Fitting a minibinder to an HTH LytTR-type domain

A surface of serines, asparagines and arginines, interspersed with tyrosines and a few aliphatic groups, poses a chemical problem: a binder must replace the hydrogen bonds those groups make with water while also finding something nonpolar to bury. The site considered here, on a bacterial HTH LytTR-type domain-containing protein, was of this kind. All structures and shifts in binding were computed, and none was measured.

Target sequence: MKVGINIDRSVEEVEVLITAQEQSRTVNALYEHIVEFDKKSLETLTAYRDDIAKIVNVTDVFRIYMGNQKVYIQTHQGEYAIRYRLYELEAALDKKQFLRISNSEIINVKKIRDIDLSLIGRICIRFEDNTQTYVSRRYIPKIKKSLGI

Starting binder sequence: NEEKLEKAMELLAKLAREFVKALKKKGEKPTFKVVFLAFRHDAADEYGIYLEDLDKIAEKIEKNPEILKKLDEHLENEEIKEFLEELLKIIKQ

The predicted pose of the binder on its target:
Amino acid sequence: MKVGINIDRSVEEVEVLITAQEQSRTVNALYEHIVEFDKKSLETLTAYRDDIAKIVNVTDVFRIYMGNQKVYIQTHQGEYAIRYRLYELEAALDKKQFLRISNSEIINVKKIRDIDLSLIGRICIRFEDNTQTYVSRRYIPKIKKSLGI
Amino acid sequence: NEEKLEKAMELLAKLAREFVKALKKKGEKPTFKVVFLAFRHDAADEYGIYLEDLDKIAEKIEKNPEILKKLDEHLENEEIKEFLEELLKIIKQ
Repeated sequence: MKVGINIDRSVEEVEVLITAQEQSRTVNALYEHIVEFDKKSLETLTAYRDDIAKIVNVTDVFRIYMGNQKVYIQTHQGEYAIRYRLYELEAALDKKQFLRISNSEIINVKKIRDIDLSLIGRICIRFEDNTQTYVSRRYIPKIKKSLGI
Repeated sequence: NEEKLEKAMELLAKLAREFVKALKKKGEKPTFKVVFLAFRHDAADEYGIYLEDLDKIAEKIEKNPEILKKLDEHLENEEIKEFLEELLKIIKQ
């Protein structure tokens, strides 16, 4: 694969052109990586508590989890309900800051206080607010890779 | 489902024994909340048990602080069989 940079001061934004003999599986994979790199992440959530709607910055969210058939977020101000599904949030949130740790929970890595590995084969995530959660066994290999542990 | 319940109880027994041993070694008090929190995600992911059903069990226990205290005491005393028997009574109600 040949890669080059062409500076053209007349363009308004970065342009990417993939030139190939055919639209192969490799070309499609490269296209998808470039689209994902350019994708704008969700910055705010509409959150509900006591019939009041509030705009919450995603950076203030510790955890996003399913409970009692609703999706909740945990913040310093407590728990709120949201009208997003976990898979929608997994796709829309910055994957470098938000990690899915089970079928039922996404966490914000920027809000982790520490990670307790004292139980062999287990990962306990402890948050700044003294709450904690465990990575499900199914997700442990992925989380170890993502967090470099 | 009886097969799923049996597998889930085996998982819970294993987790309870592991957590009690590890937490006591660290000088920390084992509790139902900690053991159940780890069990909850594994049970849902591995055996397809709905989190809603698990959350209902947790709610029953939370509404009965005397039961919660009894469960915590069984874990602290390393009485894992008694812990499971008490929890099973609540599940089968």

The 93-residue binder laid its second helix across the site, flanked by its first and third. Each variant was made from the best design so far, called the template, and compared with it. Residues belong to the binder unless identified as the target's.

The first variant carried D45→S in helix 2. The aspartate lay against target S102, N103 and S136, hydrogen bonding to S136 and the N103 backbone. The variant came out behind in the prediction and could not be placed reliably on the target. Serine probably lacked the reach and charge to maintain those bonds.

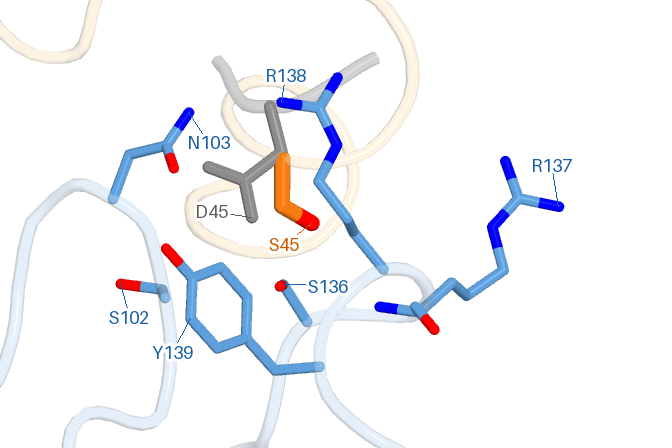
D45→S laid onto the template's pose near target S102, N103 and S136, with the old side chain gray, the new one orange and target residues blue. These views use one predicted model apiece and draw its polar contacts as dashes; some don't hold up in repeat predictions, and the text doesn't count them.

Next came L37→I + H41→N, both in helix 2. L37 touched target Q132, while H41 hydrogen bonded to target S102 and E105. This variant was expected to be a far stronger binder and became the template. I37 now also reached target Y134, and N41 kept the histidine's hydrogen bonds while adding others to target T133 and the Y134 backbone. Farther away, Y50 met target G67 and E52 bonded to target Y72. The pair may have seated the helix better, though neither change was tested alone.

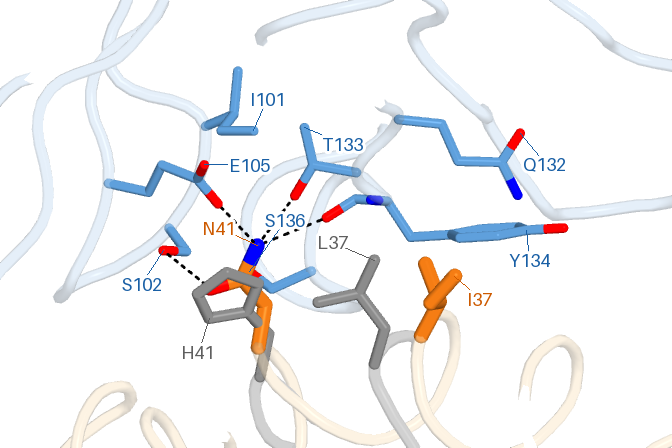
L37→I + H41→N with target S102, E105, Q132, T133 and Y134.

I37→Y put an aromatic ring where isoleucine touched target Q132 and Y134. It was predicted to be tolerated without gain, so the template stayed. Tyrosine touched only target Y134, which lost its contact with binder F19. The position seemed to accept bulk without profiting from it.

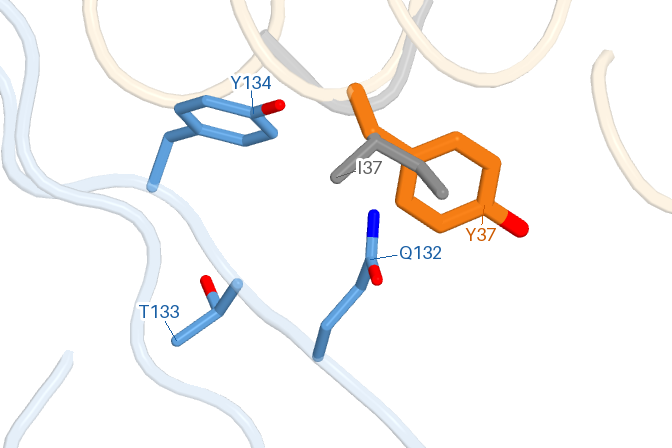
I37→Y with target Q132, T133 and Y134.

That change returned in I37→Y + E52→T. E52, in helix 3, rested on target G67 and Y72 and hydrogen bonded to Y72 and the N68 backbone. The pair scored below the template. Threonine touched target Y65, G67 and Y72 but made neither bond. Since I37→Y alone had been neutral, the shorter side chain at 52 was the likely cause.

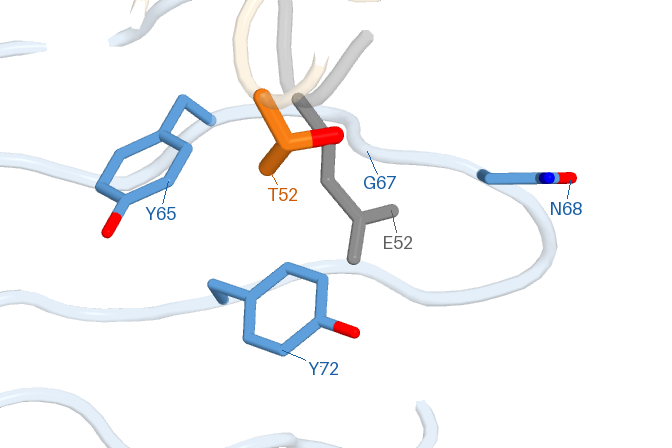
E52→T with target Y65, G67, N68 and Y72.

A44→I + E52→K reversed that glutamate's charge and enlarged a helix 2 alanine that grazed target S104. The combination was predicted to be very damaging. I44 settled against target S104 and K52 formed a salt bridge with target E79, but the glutamate's hydrogen bonds disappeared. N41 also lost its bond to target S102, and L51 left target S104. The new contacts apparently could not repay these losses, and either change could have been responsible.

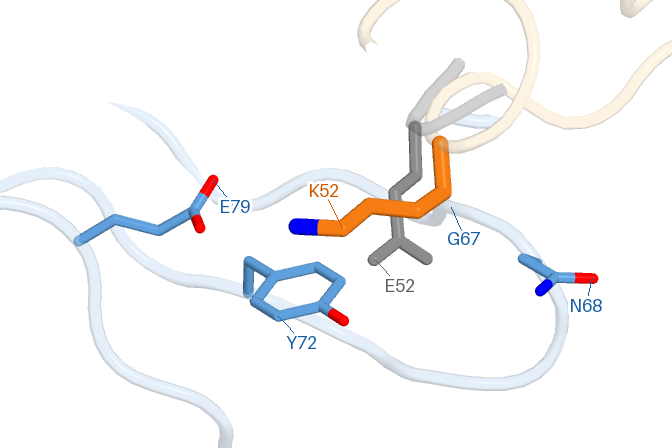
E52→K with target G67, N68, Y72 and E79.

D45→H replaced the aspartate bonded to target N103 and S136. The variant scored far below the template, with no dependable binding arrangement. A bulky, mostly neutral ring was probably a poor substitute for a compact carboxylate.

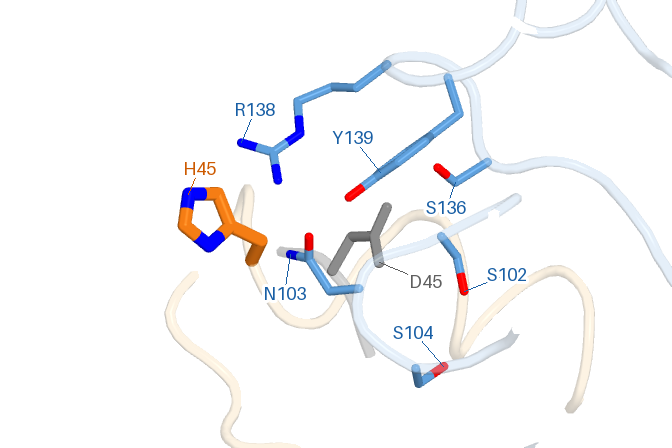
D45→H with target S102, N103, S136 and R138.

In helix 2, E46→R altered a glutamate that formed a salt bridge with target R138. The result was expected to be a weaker binder. The new arginine sat near target R137, suggesting that attraction had given way to repulsion.

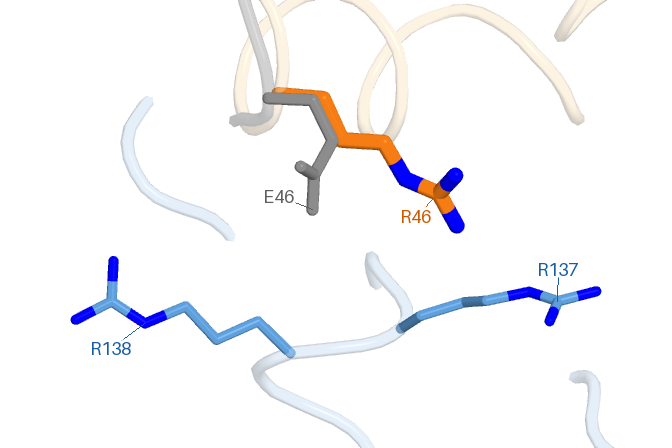
E46→R with target R137 and R138.

L15→Q + D45→L changed a helix 1 leucine that brushed target R122, along with the aspartate bonded to target N103 and S136. It came out far behind in the prediction. The binder shifted, leaving L45 against target R138, Q15 only grazing target R122 and R137, and I37 parted from target Q132 and Y134. Leucine's inability to hydrogen bond fitted the earlier results at 45, although Q15 may have contributed.

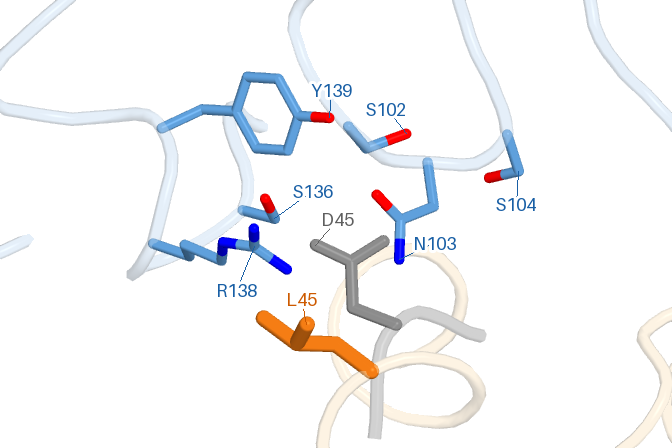
D45→L with target S102, N103, S136 and R138.

D53→V changed a helix 3 residue that had no persistent contact with the target. It was predicted to be highly damaging. Valine made no lasting contact either, so the contacts did not explain the result; its poor fit to helical geometry was one possibility.

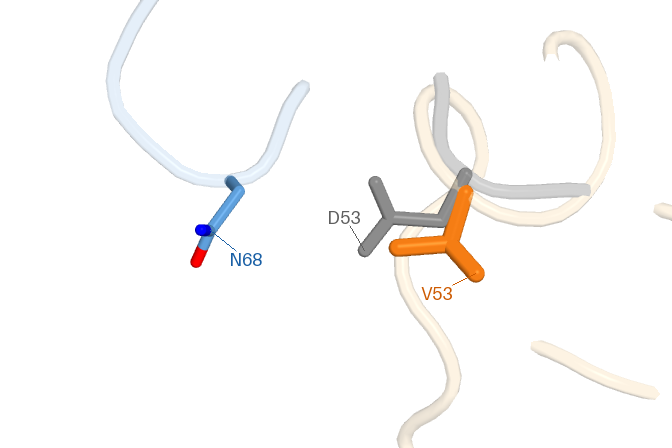
D53→V with target N68.

L12→I, in helix 1, also concerned a residue without a regular target partner. This variant scored above the template and replaced it. I12 stayed off the interface, but K26 gained contact with target L119, and both F39 and the A38 backbone engaged target R122. Meanwhile F19 lost target R122, and N41 lost its bond to target T133. Repacking within the binder may have adjusted how its helices met the site.

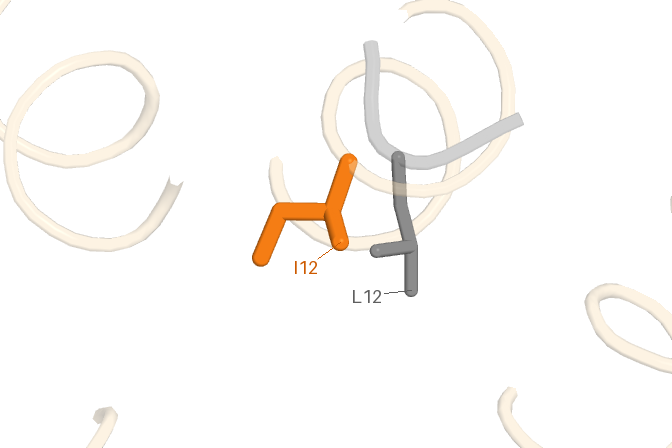
L12→I, with no target residue close enough to be drawn.

L51→G removed a helix 3 side chain lying against target Y65 and S104. A much weaker binder was predicted. Glycine made no stable contact, and neighboring E52 lost its hydrogen bonds to target N68 and Y72. The leucine probably both buried surface and steadied this end of the helix.

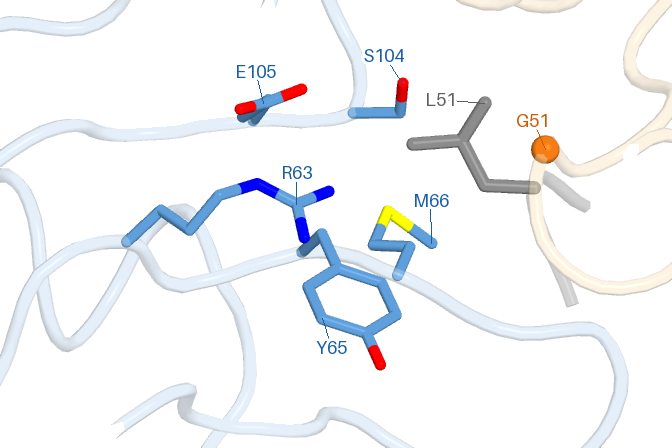
L51→G with target Y65, M66 and S104.

F39→D placed an acid in helix 2 where phenylalanine leaned on target R122. The variant fell far behind in the prediction, and its position on the target was uncertain. Although aspartate can pair with arginine, the ring's packing, perhaps within the binder too, seemed to matter more.

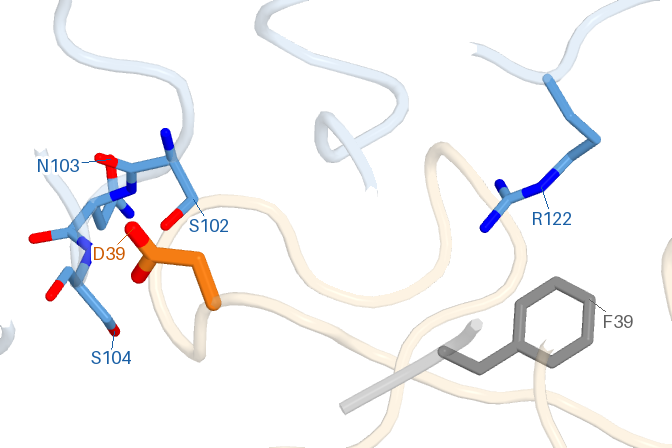
F39→D laid onto the template's pose, with target S102, N103, S104 and R122.

I37→E + Y50→S changed the isoleucine on target Q132 and Y134 and a loop tyrosine covering target M66, G67 and N68. It scored about level with the template, which was retained. E37 hydrogen bonded to target Q132 and S50 to target N68, while their contacts with target Y134 and M66 lapsed. New polar bonds may have offset the lost packing.

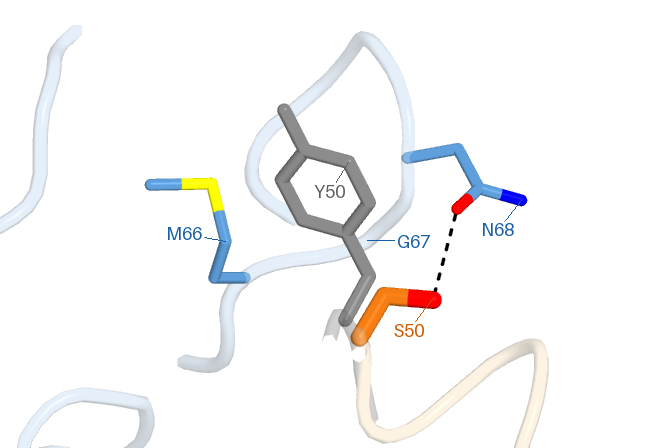
Y50→S with target M66, G67 and N68.

F19→R + N41→E introduced charges at the helix 1 ring touching target L119 and Y134 and at the amide bonded to target S102, E105 and Y134. The pair was predicted to be severely damaging, and no convincing complex emerged. Lost nonpolar packing or repulsion from target E105 could each have accounted for this.

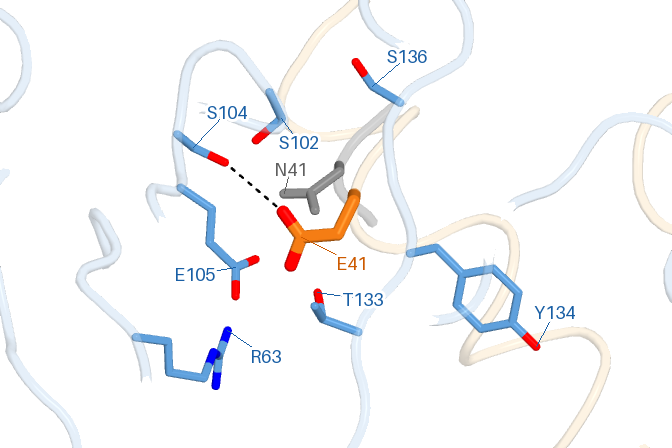
N41→E with target S102, E105, Y134 and S136.

Y50→Q exchanged the ring spanning target M66 to N68 for a flexible amide. It came out behind in the prediction. Glutamine only skimmed target M66, while L51 lost target Y65, E52 its bond to target Y72, and I37 target Y134. Unlike tyrosine or serine, it apparently failed to hold the target loop.

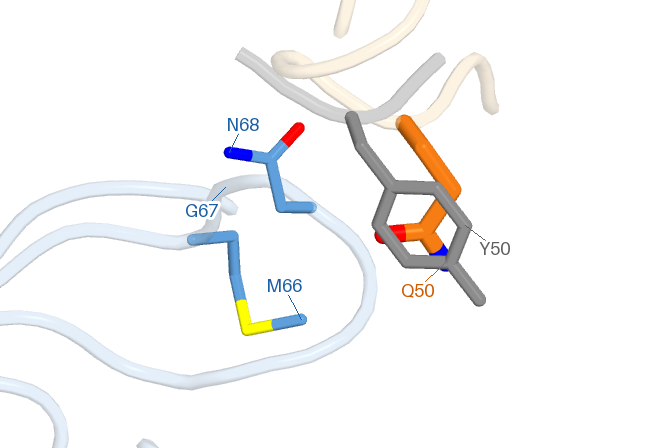
Y50→Q with target M66, G67 and N68.

A22→S + R40→D altered a helix 1 alanine lightly touching target L119 and a helix 2 arginine near the like-charged target R63. The variant scored far below the template and had no well-defined placement. Removing an apparent repulsion was thus not enough, and the contacts did not reveal which change did the harm.

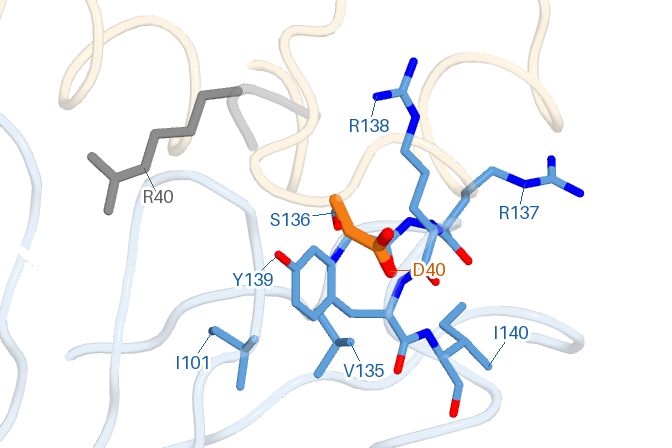
R40→D laid onto the template's pose, with target I101 and V135 through I140.

D42→H + L51→Y replaced the leucine on target Y65 and S104 and a helix 2 aspartate that paired with target R122 and bonded to the target R137 backbone. It was expected to be a far weaker binder, and no trustworthy arrangement was found. The missing salt bridge, crowding by tyrosine, or both may have been responsible.

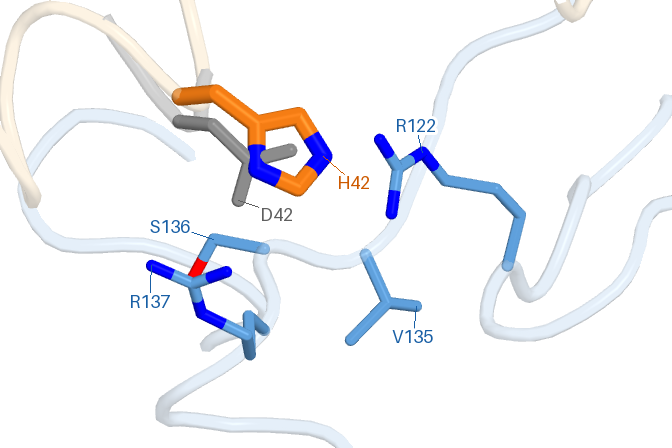
D42→H with target R122, S136 and R137.

The best design overall carried L12→I + L37→I + H41→N. It scored far above the start and had a confidently modelled interface. In it, D53 hydrogen bonded to target N68, a possible clue to the earlier valine result.

Final binder sequence: NEEKLEKAMELIAKLAREFVKALKKKGEKPTFKVVFIAFRNDAADEYGIYLEDLDKIAEKIEKNPEILKKLDEHLENEEIKEFLEELLKIIKQ

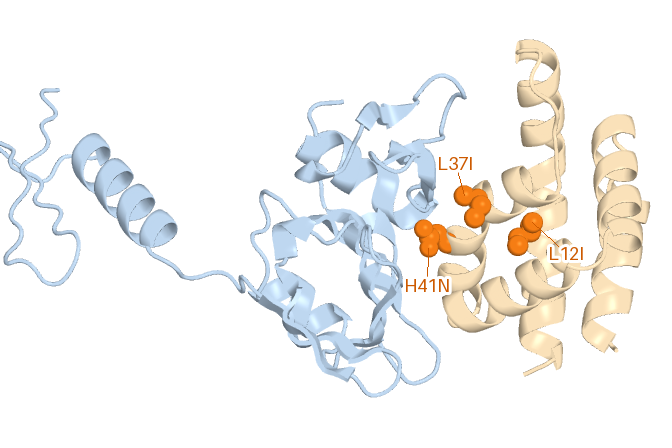
The final complex, with the target pale blue, the binder pale orange and side chains that differ from the start as orange spheres.

The predictions favored a binder whose second helix offered compact polar groups: asparagine at 41 for target S102, E105 and the Y134 backbone, aspartate at 45 for target N103 and S136, and acids at 42 and 46 for target R122 and R138. Around these they favored nonpolar packing, with F19 on target L119 and Y134, F39 on target R122 and L51 on target Y65, supported from off the interface by I12. The evidence for 19, 41, 42 and 52 came only from combined changes. Near the target loop around N68, the preferred residues were E52, D53 and tyrosine, or possibly serine, at 50, while position 37 accepted varied chemistry. The predictions argued against replacing D45, placing a positive charge at 46, stripping the large nonpolar side chains from 39 or 51, and assuming that a residue without target contacts was free to change.